Reshaping a nanobody against a DUF2922 protein

The target is a DUF2922 domain-containing protein from Tepidibacter, and the sequence here may cover just one domain of it.

Target sequence: MEKRLDMKFVKSDGKKVTVKVHSLKDDVDDSAIDALMDYIVSKNLFKFSGESIVKKESAEIVTTQTENVHIN

Starting nanobody (VHH): EVQLVESGGGLVQAGGSLRLSCAASGSTARRFDRRWYRQAPGKQRELVASILILGVTYYVDSVKGRFTISRDNAENTLYLQMNSLKPEDTAVYYCWDKLRPNSPISYWGQGTQVTVSS

This is the structural model for those sequences.
Amino acid sequence: MEKRLDMKFVKSDGKKVTVKVHSLKDDVDDSAIDALMDYIVSKNLFKFSGESIVKKESAEIVTTQTENVHIN
Amino acid sequence: EVQLVESGGGLVQAGGSLRLSCAASGSTARRFDRRWYRQAPGKQRELVASILILGVTYYVDSVKGRFTISRDNAENTLYLQMNSLKPEDTAVYYCWDKLRPNSPISYWGQGTQVTVSS
Repeated sequence: MEKRLDMKFVKSDGKKVTVKVHSLKDDVDDSAIDALMDYIVSKNLFKFSGESIVKKESAEIVTTQTENVHIN
Repeated sequence: EVQLVESGGGLVQAGGSLRLSCAASGSTARRFDRRWYRQAPGKQRELVASILILGVTYYVDSVKGRFTISRDNAENTLYLQMNSLKPEDTAVYYCWDKLRPNSPISYWGQGTQVTVSS
């Protein structure tokens, strides 16, 4: 089972950007994700097309399962 | 206290590649935010790339697609793979480390020179 974290933010132009974390560990809790998103906003570190991230919007964990199907 | 030591710099022709390393010592804590900065002569130090806890990466536009930040947490080592190097990438490269998101404390390495000739 593979997990991806999708964190959505609002940029200074009002448009949205999604930051993705691939191969997320199973034991990551909501408070750790929330704290990371707050850090990204508060430090104003990241620029996307010249725009800064100004607030967090949402986060989702996308889980993918692959099951083998027997074929001849 | 955390000590950071960069290595892997040198002289390389335009179009070439280098891999920088930053070994961290003096702490067993997970690093919250680890970065590479660079400073060209006569310019201010600028962010190049960042890797955050959980594996979020960020790159300035001038290096996207050419540089890759990565880490080996088992050996407390940060890497910067630099491909398709250009003369404008010439700078002293510094690693930077923050253990806790809400602490004012951060650590700098001594820097390693990267020179890209045309």

The site combines target helix residues A32, L36, Y39 and I40, strand residues M7, V19 and V21, and loop residues L24, D26, V28 and L45 through F48. Numbering runs sequentially along each chain, not by an antibody scheme.

Every structure and verdict here comes from computation rather than measurement. Each mutant carries changes to the nanobody and is compared with the baseline, the best design so far.

1. With R35->G + P101->V in place, predicted binding is weaker than for the starting design. In the baseline, binder R35 in CDR1 hydrogen-bonds to target Y39 and touches target L45, while binder P101 in CDR3 rests against that same tyrosine. The mutant has no reliable pose, and either change could be responsible.

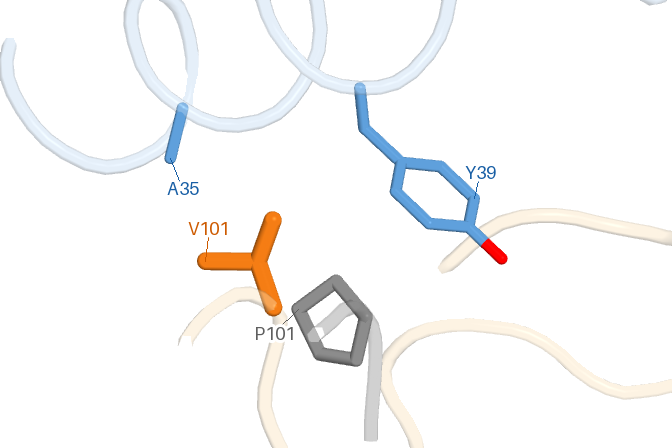
P101->V near target A35 and Y39, with the old side chain in gray, the new one in orange and target residues in blue. Each close-up shows one of several predicted models, with close polar atoms joined by dashes; the discussion ignores those that don't recur across predictions.

2. The model suggests that Y58->D hinders recognition of the target. This CDR2 tyrosine lies against target F46 and K47 and hydrogen-bonds to the K47 backbone. Aspartate yields no dependable pose, probably because a short, charged side chain cannot replace the ring's nonpolar surface.

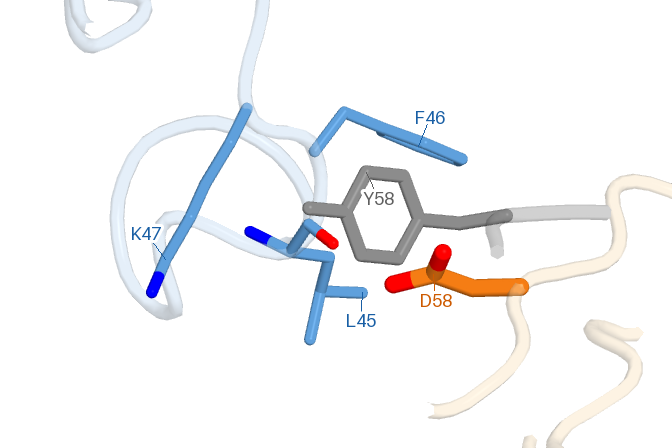
Y58->D beside target L45, F46 and K47.

3. The L52->F + L54->V mutant is predicted to bind much worse. Both leucines sit in CDR2, with L52 contacting target L36, Y39, I40 and F46, and L54 contacting target V28 and L36. The mutant cannot be placed with confidence. Both replacements are hydrophobic, so shape may be the problem, at either position.

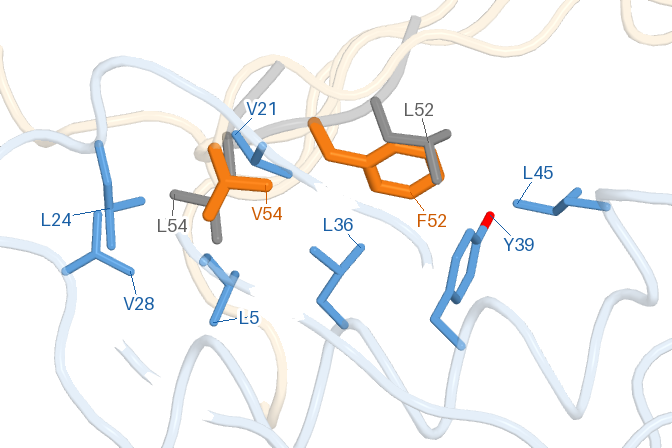
L52->F + L54->V among target V28, L36, Y39 and L45.

4. With D33->R, the modelled complex seems far more loosely bound. The CDR1 aspartate both hydrogen-bonds to target Y39 and packs against it. Arginine is much longer, reverses the charge and is a poor hydrogen-bond acceptor, which may explain why no convincing pose emerges.

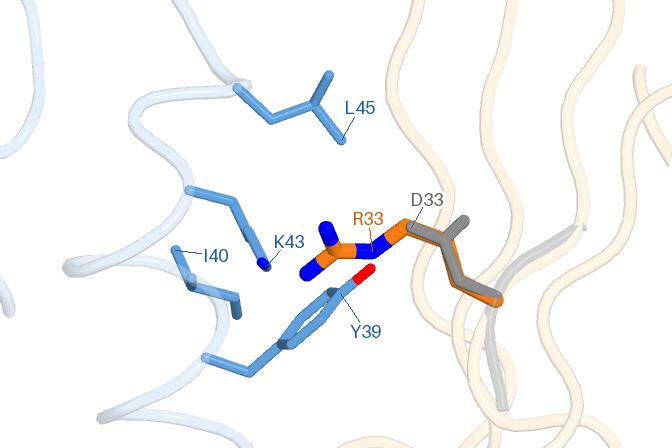
D33->R laid onto the earlier design's pose, near target Y39, I40, K43 and L45.

5. L54->W produces predicted binding about equal to the baseline's. Tryptophan keeps leucine's contacts with target V28 and L36 and extends to L5, L24, A32 and I33, while binder I53 picks up target L36. There appears to be room for a large ring, but the extra contact brings no clear gain, so leucine stays.

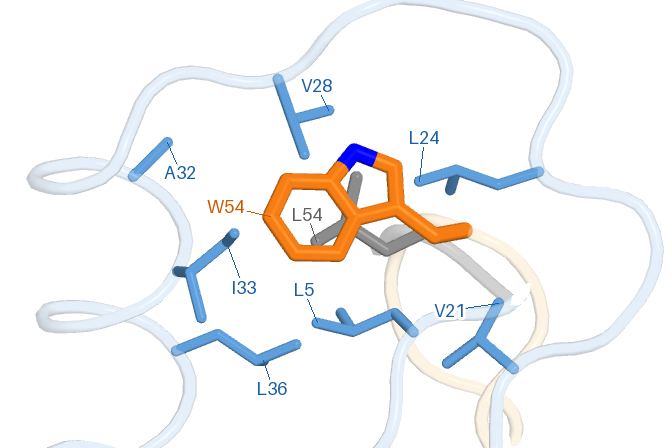
L54->W among target L5, L24, V28, A32, I33 and L36.

6. Under L54->Y + K98->L, predicted affinity goes up, and this mutant becomes the baseline. Tyrosine retains target V28 and L36 and adds L24. In CDR3, leucine takes over lysine's contact with target Y39, plausibly giving that ring an uncharged, more hydrophobic neighbour. The two changes arrive together, so neither can claim the gain alone.

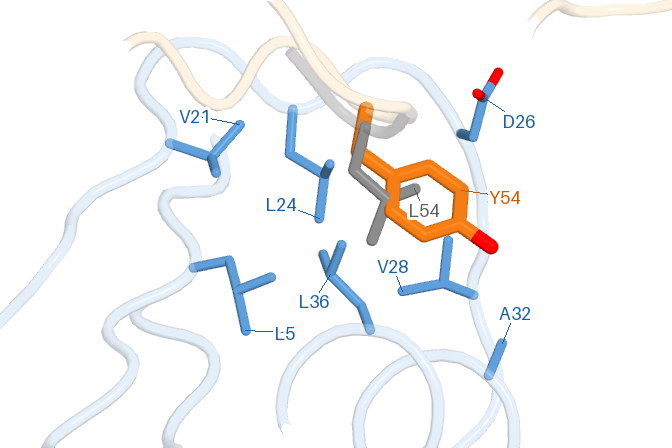
L54->Y near target L24, D26, V28 and L36.

7. With D33->Q in place, computed binding is weaker than the baseline's. Glutamine still touches and hydrogen-bonds to target Y39, but the pose shifts. Binder L52, Y54 and V56 lose target I40, L36 and V21 respectively, while binder F32 gains target A35 and binder Y54 gains target I33. The longer side chain may preserve its bond at the expense of the surrounding fit.

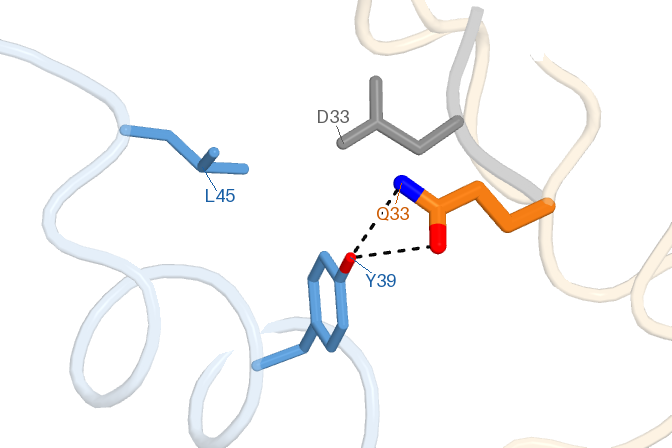
D33->Q beside target Y39 and L45.

8. The model suggests that F32->W enhances recognition, and the change is carried forward. This CDR1 position meets the same target helix residues, L36 and Y39, before and after. With no new partner to explain the gain, one possibility is that the broader ring covers them more fully.

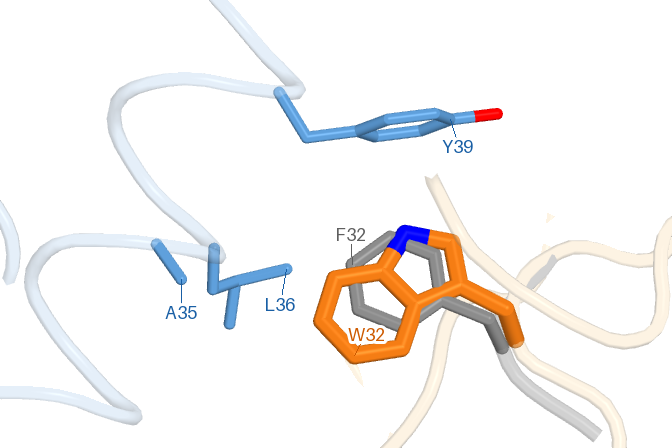
F32->W against target A35, L36 and Y39.

9. The R30->W + W96->I mutant is expected to bind much worse. By now binder R30 in CDR1 forms a salt bridge with target D26, while binder W96 in CDR3 only grazes target Y39. Neither replacement holds a lasting contact. Binder R35, L52 and Y54 also lose target L45, F46 and D26, though binder I53 and Y58 gain target L36 and L45. The missing salt bridge is a plausible cost, but removing W96 could also unsettle the nanobody.

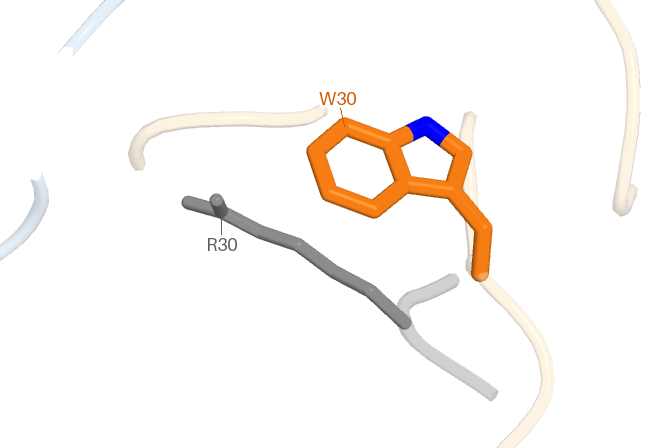
R30->W with the old binder laid onto the new pose, where no target residue is near enough to draw.

10. With Y54->I, the predicted complex seems much more loosely bound. The baseline tyrosine spans target D26, V28 and L36, whereas isoleucine gives no trustworthy pose. Like the valine in mutant 3, it branches right next to the backbone, a shape this spot may tolerate poorly.

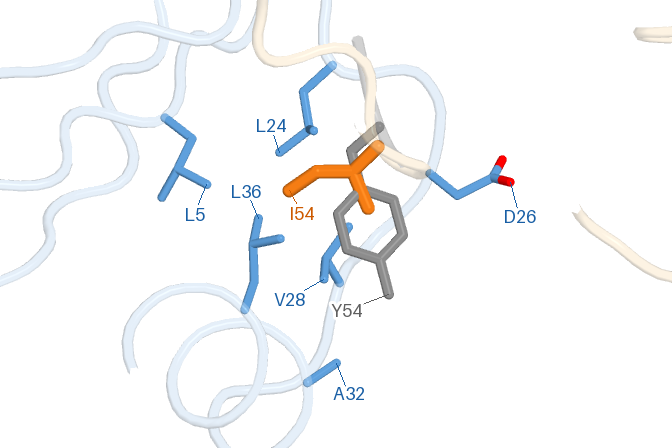
Y54->I near target L24, D26, V28 and L36.

11. R35->K + L52->I produces looser binding in the model. Lysine lacks arginine's hydrogen bond to target Y39 and only brushes L45. Isoleucine keeps target Y39 and gains L45 but gives up L36, I40 and F46. Binder V56 reaches target L36, while binder Y58 loses its bond to the target K47 backbone. Two conservative changes together rearrange much of the interface.

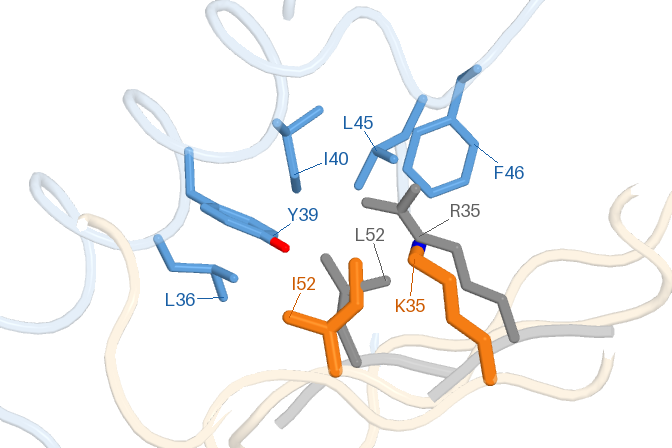
R35->K + L52->I near target L36, Y39, I40, L45 and F46.

12. Under Y58->L, predicted affinity holds about steady, and the baseline keeps its tyrosine. Leucine drops target K47, backbone bond included, but touches F46 and F48. Binder L47, S50 and V60 also gather on target F46, while binder R35 and L52 lose target L45 and F46. Set beside the aspartate result, this suggests that nonpolar packing can make up for the hydrogen bond.

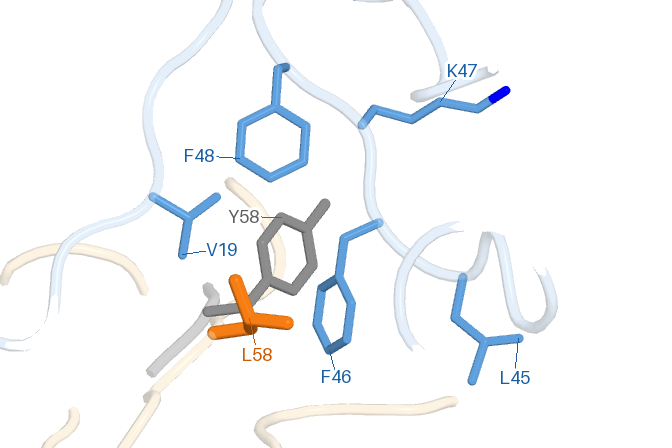
Y58->L beside target F46, K47 and F48.

13. With S50->V in place, predicted binding is stronger, making this the new baseline. The CDR2 serine has no consistent target contact, whereas valine settles against target F46. A small hydrophobic group likely suits that ring, enough to outweigh binder L52 leaving it and binder R35 losing its hydrogen bond to target Y39.

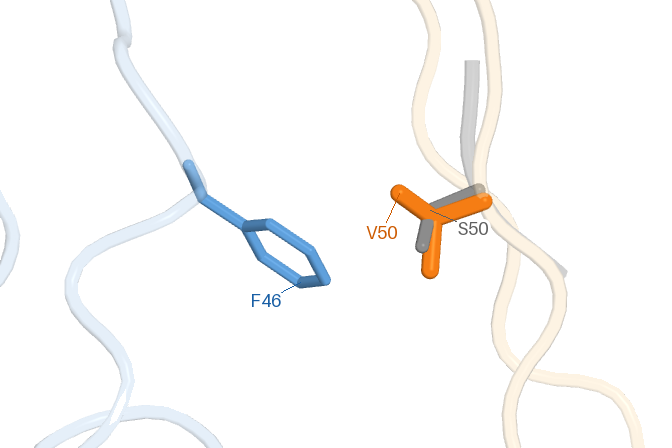
S50->V next to target F46.

14. The model suggests that D33->Y + V56->Y severely hinders recognition. Baseline D33 bonds to target Y39, and V56 in CDR2 contacts target V21 and F46. With two bulky rings in their place, the pose is unresolved. Crowding at either position is possible, and the other replacements of D33 also fare poorly.

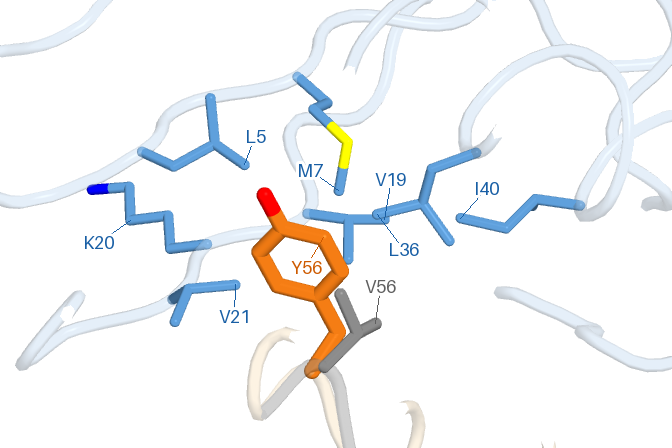
V56->Y laid onto the earlier design's pose, near target M7, V19, V21 and L36.

15. The Y54->L + L99->P mutant is predicted to bind worse. Leucine keeps target V28 and L36 but trades D26 for I33. Binder R30 loses its salt bridge to target D26, and binder V50 leaves target F46. Position 99 in CDR3 has no stable contact either way, although proline could alter the loop's shape.

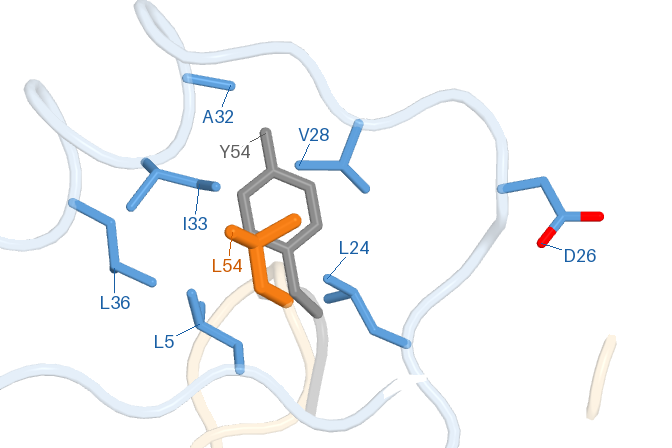
Y54->L near target D26, V28, I33 and L36.

16. With G55->Q + Y58->S, the computed complex seems far more loosely bound. The CDR2 glycine skims target V21, and glutamine finds no regular partner. Serine holds only target F46, giving up F48, K47 and the backbone bond. Binder V50 and L98 lose target F46 and Y39, though binder Y54 gains target L24. Less packing at 58 and less backbone freedom at 55 could both contribute.

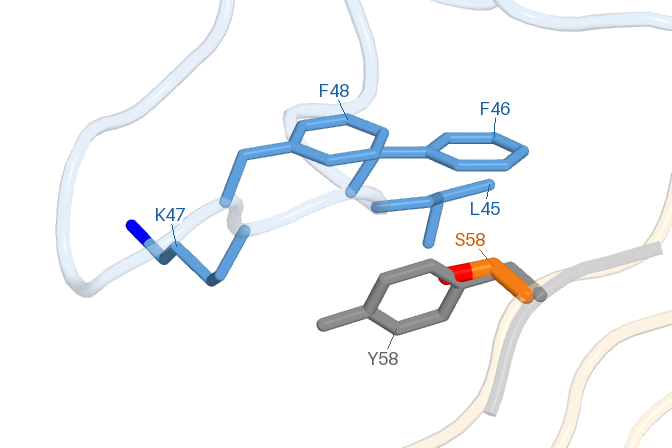
Y58->S beside target F46, K47 and F48.

17. A29->F + Y54->L produces looser predicted binding than the baseline. Neither residue at position 29 in CDR1 engages the target consistently. Leucine again swaps target D26 for I33, and again binder R30 loses its salt bridge. The repeat hints that Y54 helps support that charge pair, though both mutants carry a second change.

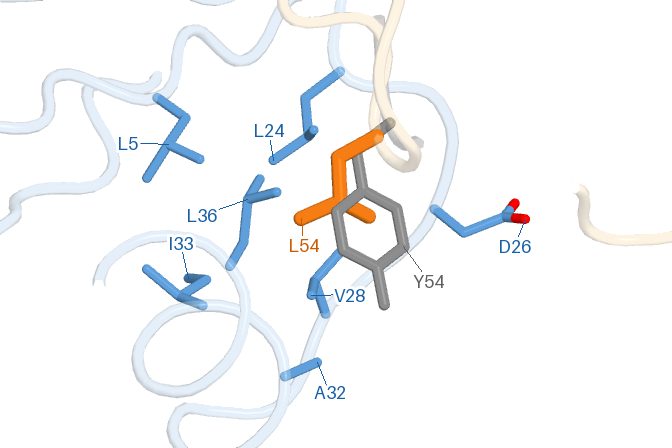
Y54->L among target L24, D26, V28, I33 and L36.

18. Under Y54->W + G55->R, predicted affinity falls sharply. Tryptophan keeps target D26, V28 and L36 and adds L24, A32 and I33, while arginine loses glycine's light touch on target V21. The contacts do not explain the drop. Suspicion falls on replacing glycine, since tryptophan matches leucine in mutant 5, albeit on an earlier baseline.

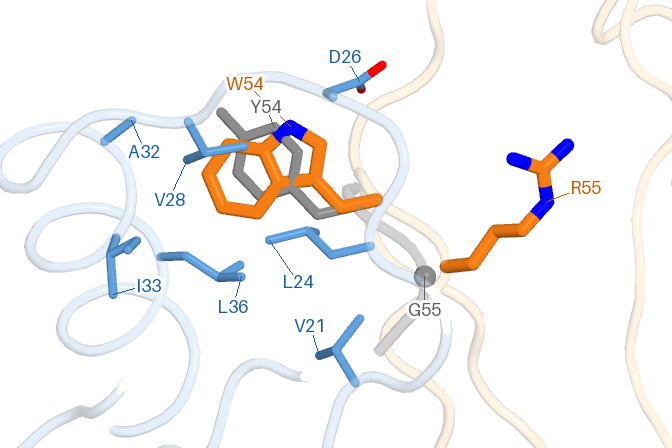
Y54->W + G55->R near target V21, L24, D26, V28 and L36.

The best design is mutant 13, carrying F32->W + S50->V + L54->Y + K98->L. It is predicted to bind far better than the starting nanobody, with a confidently modelled interface.

Final sequence: EVQLVESGGGLVQAGGSLRLSCAASGSTARRWDRRWYRQAPGKQRELVAVILIYGVTYYVDSVKGRFTISRDNAENTLYLQMNSLKPEDTAVYYCWDLLRPNSPISYWGQGTQVTVSS

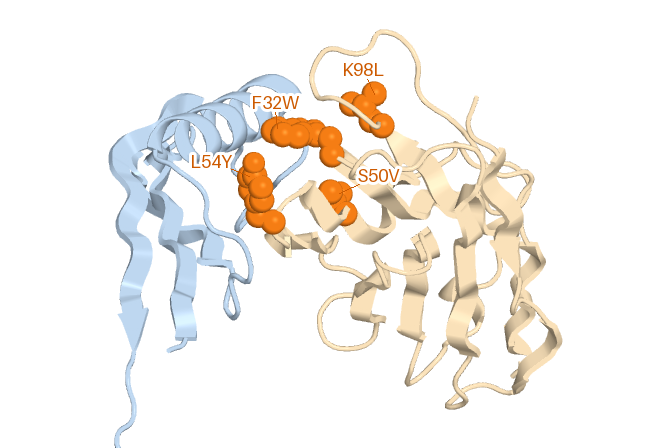
The final complex, with the target in pale blue, the binder in pale orange and side chains that differ from the start as orange spheres.

For this target, the predictions favor hydrophobic packing with a few polar anchors. Around the target helix at L36 and Y39, they favor tryptophan at binder position 32, leucine at 52 and a short hydrogen-bonding aspartate at 33, with binder L98 and P101 also meeting Y39. Around target F46, they favor valine at 50 and a sizeable side chain with nonpolar surface at 58, tyrosine or leucine, with binder V56 bridging to target V21 and binder R35 resting on target L45. At the target's D26 and V28 loop, they favor binder Y54 together with the salt bridge from binder R30.

They disfavor longer side chains at binder position 33, isoleucine at 54 and aspartate at 58. Replacing binder R30, R35, L52, G55 or V56 also looks risky, although that evidence comes only from paired changes.